# Side-chain replacements in a minibinder for a TehB homolog

The target was the tellurite resistance protein TehB homolog from Gammaproteobacteria.

Target sequence: MSVTHASTVTPAALITEFAWPNSCFDGLKVLDLACGSGRNGLWFLAQGAEVTFIDRDLSAMSHMEHINAHKYQWDLEAEAAPSLPIEQYDIVLVFNYLHRPLWPQIISAVKATGVIVYETFTAQQAQIGRPRNPDFLLTENELKSVFANWQSLHYFEGQLCDPQSTSISYKAQLIARKPKT

Starting binder sequence: NKREKRVEELADEIMRAYSKGGYSPKTVRLMGKYFEKAAKKYEDDFLENISDDELGEAAHQALIDVFSNQ

Predicted structure:
Amino acid sequence: MSVTHASTVTPAALITEFAWPNSCFDGLKVLDLACGSGRNGLWFLAQGAEVTFIDRDLSAMSHMEHINAHKYQWDLEAEAAPSLPIEQYDIVLVFNYLHRPLWPQIISAVKATGVIVYETFTAQQAQIGRPRNPDFLLTENELKSVFANWQSLHYFEGQLCDPQSTSISYKAQLIARKPKT
Amino acid sequence: NKREKRVEELADEIMRAYSKGGYSPKTVRLMGKYFEKAAKKYEDDFLENISDDELGEAAHQALIDVFSNQ
Repeated sequence: MSVTHASTVTPAALITEFAWPNSCFDGLKVLDLACGSGRNGLWFLAQGAEVTFIDRDLSAMSHMEHINAHKYQWDLEAEAAPSLPIEQYDIVLVFNYLHRPLWPQIISAVKATGVIVYETFTAQQAQIGRPRNPDFLLTENELKSVFANWQSLHYFEGQLCDPQSTSISYKAQLIARKPKT
Repeated sequence: NKREKRVEELADEIMRAYSKGGYSPKTVRLMGKYFEKAAKKYEDDFLENISDDELGEAAHQALIDVFSNQ
């Protein structure tokens, strides 16, 4: 299964295996933040969602045009970066991206009762590969703590192994619902 | 012919991976068609020796083509 090593272009298992209550995503607004290839946001687009893709490098999807897809090439860490819109998204996706100063904007961008899906590397990852810089690595329980007042729908922290490639990583995974108020 | 069978093998791999990844049969079938169209321009050595990363990129471009033609 050679395409299974293309984990950078297929949707994350966290997304596809989660028991979404929706039968489709028509009318829902999704943000794919630091989206890279857009692998996760494209899955929601295929399910009928309106999807916003933000990355500093959108070259992997530069020719894509769809009425429900909105693409912004922004460096969200730049001083002059635009702010994320407030309470606009039903679902916010953050994968393999960690910039702690952006957390207040990410939280603010999720609608009341909206959902965040957040997966990125933890500190143990530095022992086996990249990223090694602590600025890009979650500490123990950090992601859980940041969203402690949200309704937890899924939480895992530890070693992940791709059963087909046997590739190992250390990550935290969170799916959480924002309180009504 | 040998080239056509190789393209079909690669298209089948892509379609299985994306079906397992939760894409609908319609989307997956269209991806196969867009991949086969793009593959007409590939050289035989490339098709024979395509890496997982190169096939993944081709699959991603096929998916982009599906959305761009809706």

All structures and effects on binding described here were computed, not measured.

## The binder's 22–24 loop and helix 4

The first candidate changed binder Ser24 to Pro, and predicted affinity rose. Serine at this loop position had made no steady contact with the target, whereas proline rested against target Ala46 and Gln47. Elsewhere, binder Glu13 met target Met1 and the backbone of binder Gly22 formed a hydrogen bond to target Gln47, while binder Tyr18 lost its packing against target Thr10. Proline's compact ring may both stiffen the loop and offer a small nonpolar surface to the target helix. This candidate became the template, the best design so far and the basis for the next replacement.

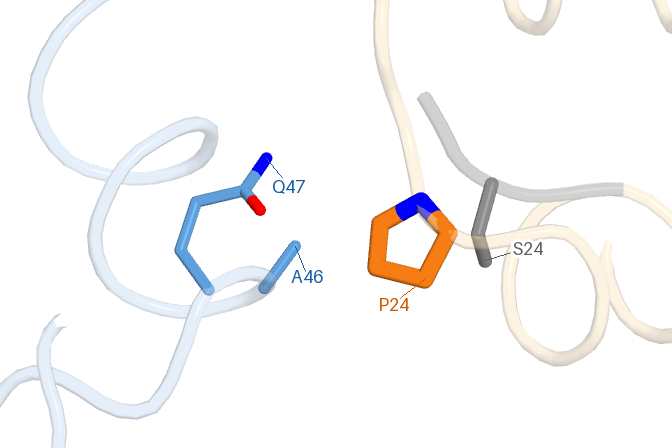
Binder Ser24 (gray) to Pro (orange), with target Ala46 and Gln47 in blue. Only one of the repeated predictions is pictured each time, with dashes for its possible hydrogen bonds; the text counts only contacts that most of the models share.

Changing binder Pro24 to Gln made the design much less likely to bind, by the model. Glutamine only grazed target Ala46 and Gln47, where proline had fitted closely. A flexible polar chain probably could not supply the ring's shape or its restraint on the backbone.

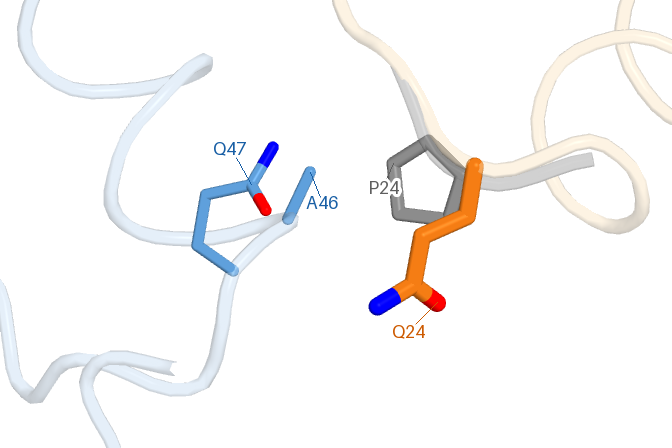
Binder Pro24 to Gln, beside target Ala46 and Gln47.

In binder helix 4, Phe67 to Leu was computed to be favorable. Phenylalanine had lain against target Leu42, Leu45, Ala46, Met64 and His66, and leucine kept only Leu42 and Ala46. Binder Gln61 gained a hydrogen bond to target His63, but those from binder Gly22 to target Gln47 and from binder His60 to the backbone of target Ala60 disappeared. Binder Ile64 also left target Leu42.

A smaller hydrophobic side chain may sit more comfortably on this largely nonpolar patch, though the contacts alone do not explain the gain. The template now carried Pro24 and Leu67.

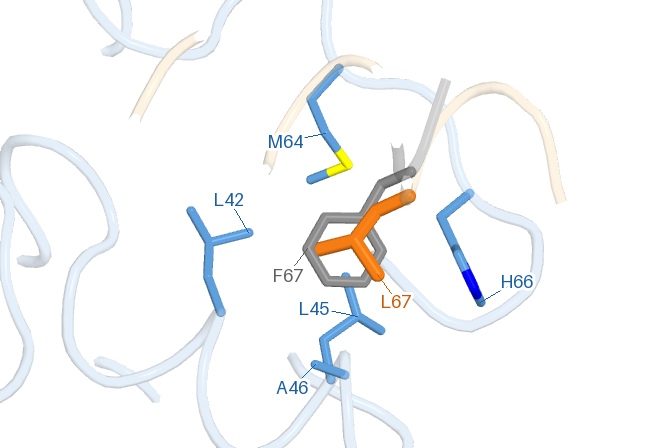
Binder Phe67 to Leu, among target Leu42, Leu45, Ala46, Met64 and His66.

Back in the binder loop, Pro24 to Leu had a negative predicted effect. Leucine lost target Ala46 and only brushed Gln47. Since leucine is also nonpolar, proline's advantage seems to lie in its geometry more than in hydrophobicity.

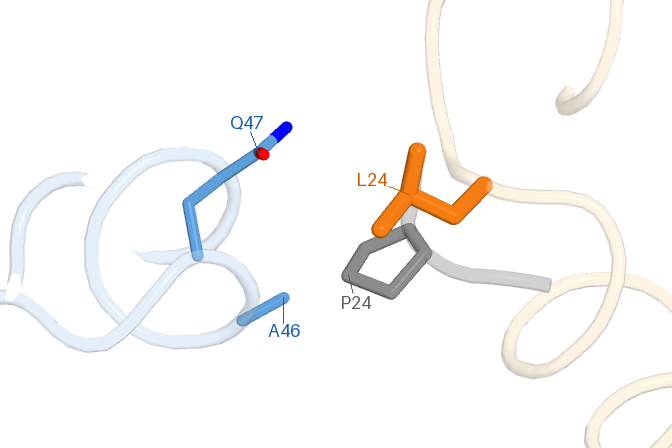
Binder Pro24 to Leu, next to target Ala46 and Gln47.

## Binder loops and helices 1 and 2

Binder Ser51 to Thr left predicted affinity about where it was. In the loop before helix 4, neither residue held a steady contact with the target. Threonine keeps the hydroxyl, and its extra methyl group apparently had nothing to engage. The template kept serine.

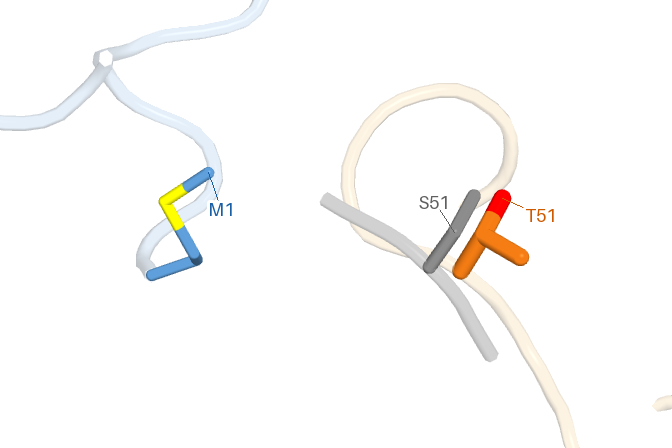
Binder Ser51 to Thr, shown with target Met1.

With Thr27 to Gly, in binder helix 2, predicted affinity fell sharply. Threonine had touched target Ala46 only lightly, and glycine made no lasting contact. Binder Ile64 also lost its packing against target Met61. The penalty seems large for these changes, so the cause may lie within the binder: glycine is a poor helix former and could loosen the segment just after the loop.

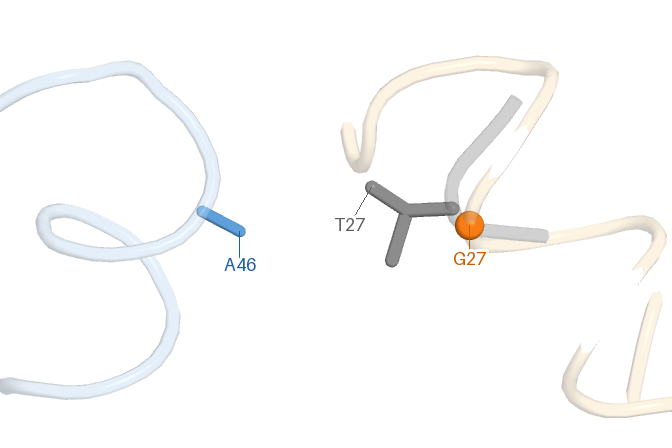
Binder Thr27 to Gly, near target Ala46.

The replacement of Tyr18 to Leu in binder helix 1 was computed to be strongly unfavorable. Tyrosine had made only glancing contact with target Val3, Val9 and Thr10. With leucine, the model could not place the binder reliably, so there were no new contacts to interpret. The aromatic ring may support the binder's own fold or fill space that leucine cannot.

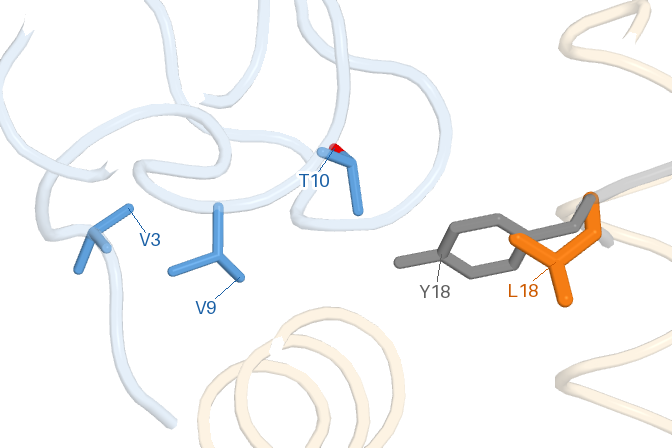
Binder Tyr18 to Leu, with target Val3, Val9 and Thr10.

Lys26 to Asn, in binder helix 2, was predicted to be roughly neutral. Neither side chain engaged the target in a sustained way, which probably explains why removing the positive charge mattered so little. Lysine stayed in the template.

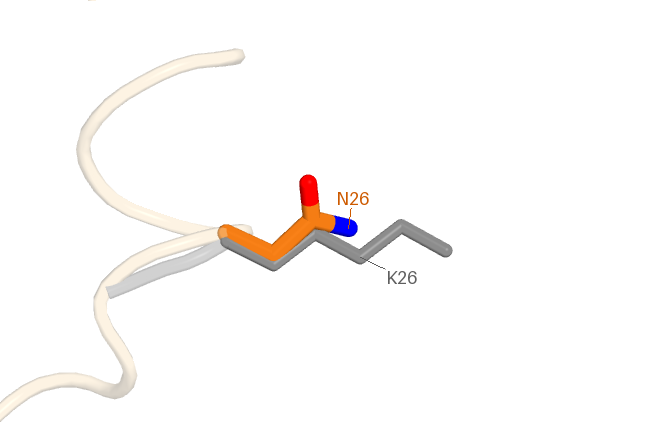
Binder Lys26 to Asn, with no target residue near enough to be drawn.

The next candidate took binder Pro24 to Trp and was far less likely to bind, by the model. Tryptophan leaned on target Gln47 but gave up Ala46. Like glutamine and leucine, it failed to reproduce proline's close fit to Ala46, which suggests that extra bulk cannot stand in for a compact, constrained residue here.

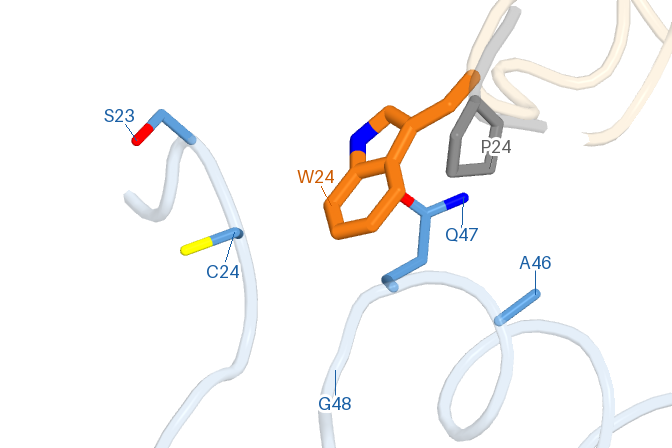
Binder Pro24 to Trp, with target Ser23, Cys24, Ala46, Gln47 and Gly48.

## Binder helix 4 and the target's loops

Predicted affinity dropped steeply on changing binder Ile64 to Pro. Isoleucine had nestled among target Met61, His63 and Met64, whereas proline reached only Met64. Binder Leu67 shifted from target Leu42 to Leu45, and new hydrogen bonds joined the binder Gly22 backbone to target Trp43 and binder Gln70 to the target Ala46 backbone.

Proline lacks the amide hydrogen needed within a helix, so it probably distorted helix 4 as well as removing hydrophobic surface. The rigidity that suits a loop can be costly inside a helix.

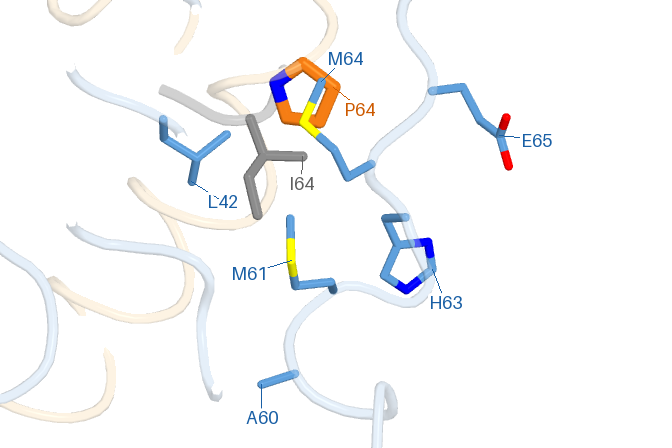
Binder Ile64 to Pro, among target Leu42, Ala60, Met61, His63, Met64 and Glu65.

A turn earlier in the same binder helix, His60 to Leu was computed to be unfavorable. Histidine had sat against target Val9 and Ser37 and formed a hydrogen bond to the Ser37 backbone. Leucine, whose side chain cannot make that bond, retained only Val9. New packing of binder Ile64 against target Leu42, and of binder Leu67 against target Leu45, apparently did not make up for the lost polar contact.

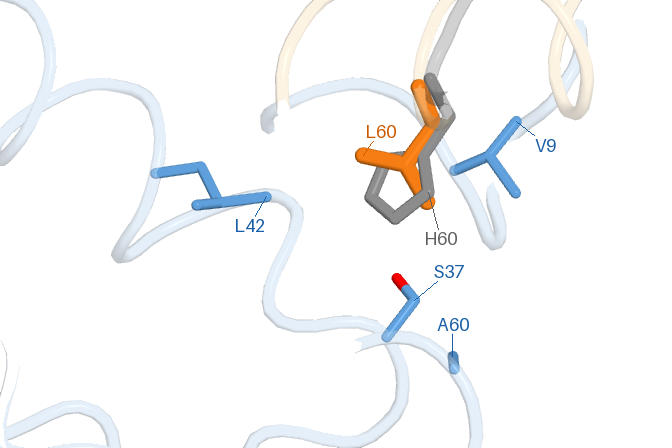
Binder His60 to Leu, beside target Val9, Ser37, Leu42 and Ala60.

For Gly56 to Ile, also in binder helix 4, the predicted effect was negative. Glycine had skimmed target Val3, Ala6 and Val9, and isoleucine made fuller contact with Ala6 and Val9. However, binder Leu55 came away from target Val3, and binder Ile64 from target Met61. The branched side chain may have acted as a wedge, gaining local contact at the expense of packing along the helix.

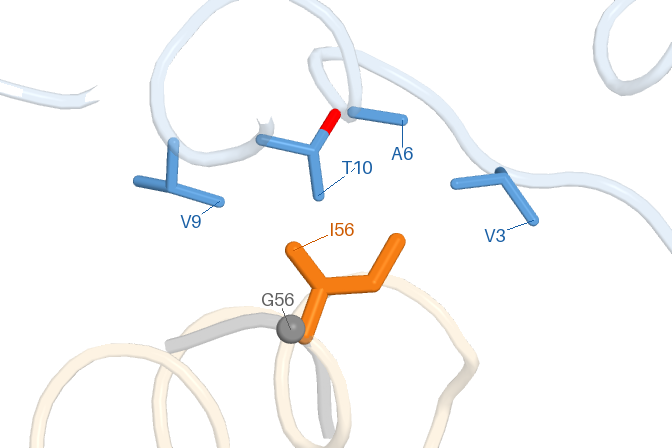
Binder Gly56 to Ile, with target Val3, Ala6, Val9 and Thr10.

## Around target Trp43, Ala46 and Gln47

Changing Gly22 to Ala in the binder loop lowered predicted affinity. Glycine had been in slight contact with target Trp43 and Gln47. Alanine formed a backbone hydrogen bond to Gln47, but binder Ile64 lost target Met61. Glycine can adopt backbone angles that are strained for other residues, so even a methyl group may have altered the loop and the way the binder sat.

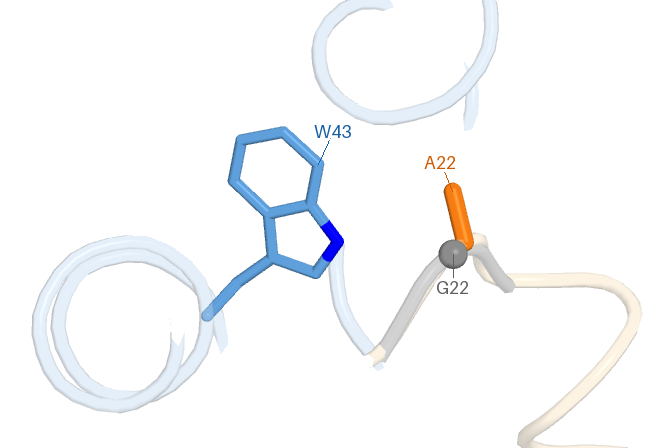
Binder Gly22 to Ala, near target Trp43.

Thr27 to Val, in binder helix 2, gave a candidate about as likely to bind as the template, by the model. Valine just reached target Ala46, as threonine had. The two have similar branched shapes, so this result and the earlier glycine candidate together suggest that the side chain's body matters more than its hydroxyl. Threonine was retained.

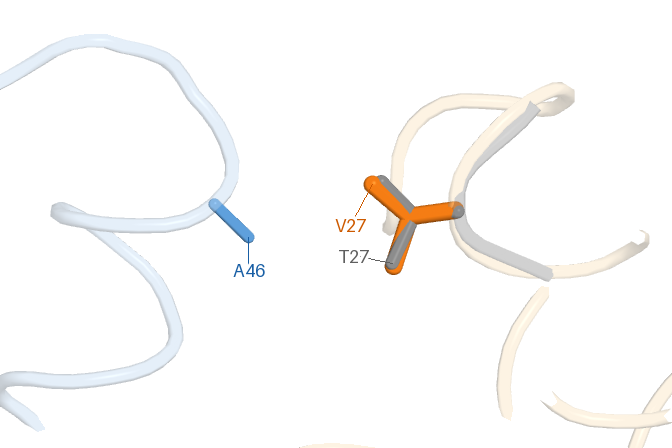
Binder Thr27 to Val, next to target Ala46.

## The target's N-terminal segment

At the end of binder helix 1, Gly21 to Phe had a positive predicted effect. Glycine had offered only a backbone hydrogen bond to target Trp43. Phenylalanine preserved it and laid its ring against target Thr4, Thr10 and Pro11, while binder Asp52 gained a hydrogen bond to target His5. Threonine methyl groups and a proline ring make a suitable surface for an aromatic side chain, and covering it probably accounts for the gain. Phe21 joined Pro24 and Leu67 in the template.

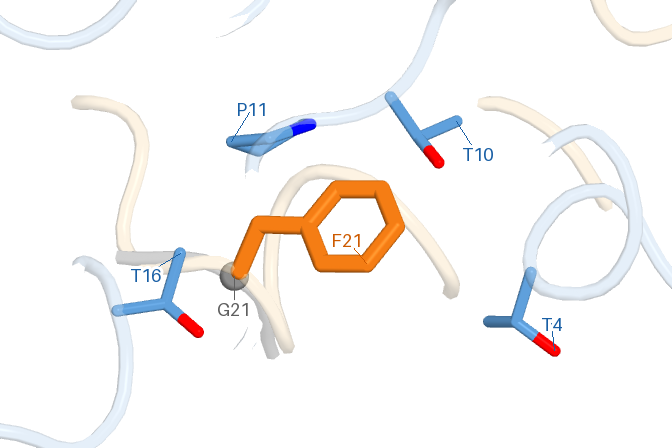
Binder Gly21 to Phe, with target Thr4, Thr10, Pro11 and Thr16.

Asp52 to Tyr, at the start of binder helix 4, made little difference to predicted affinity. Aspartate had contacted target Met1, Ser2 and His5, with hydrogen bonds to His5 and the Ser2 backbone. Tyrosine kept only the packing against Met1. The contacts do not explain why this cost so little, although hydrogen bonds near a chain end may be worth little if water competes for them. The template kept aspartate.

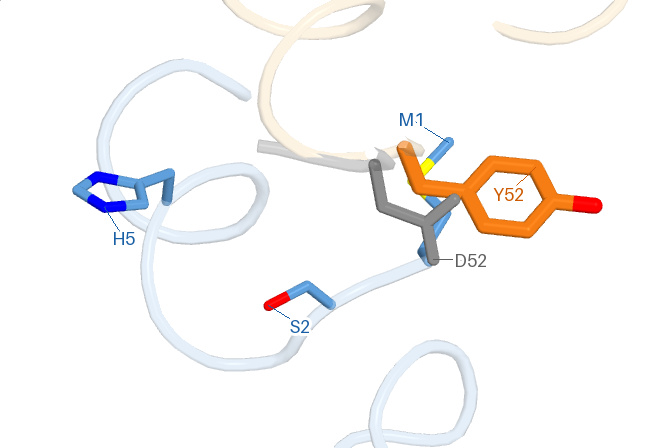
Binder Asp52 to Tyr, beside target Met1, Ser2 and His5.

## The interface as a whole

The best design overall combined Gly21 to Phe, Ser24 to Pro and Phe67 to Leu. Its predicted affinity was far above that of the starting binder, and its interface was modelled with confidence.

Final binder sequence: NKREKRVEELADEIMRAYSKFGYPPKTVRLMGKYFEKAAKKYEDDFLENISDDELGEAAHQALIDVLSNQ

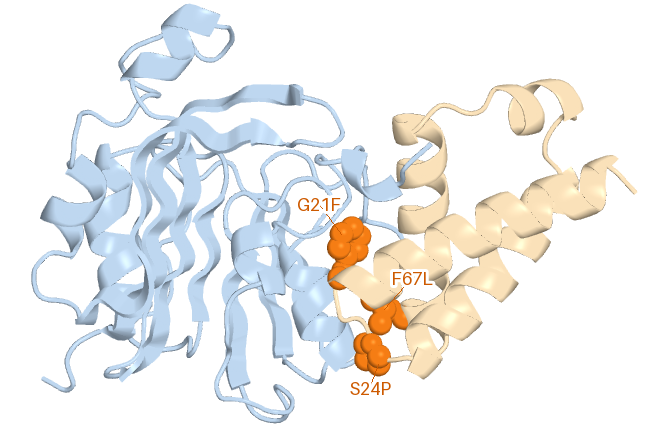
The final complex, with the target in pale blue, the binder in pale orange and the side chains that differ from the start as orange spheres.

On one side of the interface, the predictions favor an aromatic ring at binder position 21 to cover target Thr4, Thr10 and Pro11, glycine at 22, and proline at 24 against target Ala46 and Gln47. Between them, binder Tyr23 lay against target Pro11, Trp43 and Ala46, though it was never varied.

Along binder helix 4, they favor glycine at 56 and a hydrogen-bonding side chain such as histidine at 60, facing the target Ser37 backbone. They also favor a helix-compatible hydrophobic residue such as isoleucine at 64 for target Met61, His63 and Met64, and leucine over phenylalanine at 67 for target Leu42 and Ala46. Binder Ala17, Leu55 and Leu63 added nonpolar packing, and Glu13, Gln61, Ser68 and Gln70 added hydrogen bonds, but their importance was not tested.

By the model, a binder should avoid long or bulky side chains at 24, proline at 64, leucine at 60 and added bulk at 22 or 56. It should keep tyrosine at 18 and a branched residue such as threonine or valine at 27, even though both positions scarcely met the target. Positions 26, 51 and 52 each tolerated the replacement tried, and appear to leave more freedom of choice.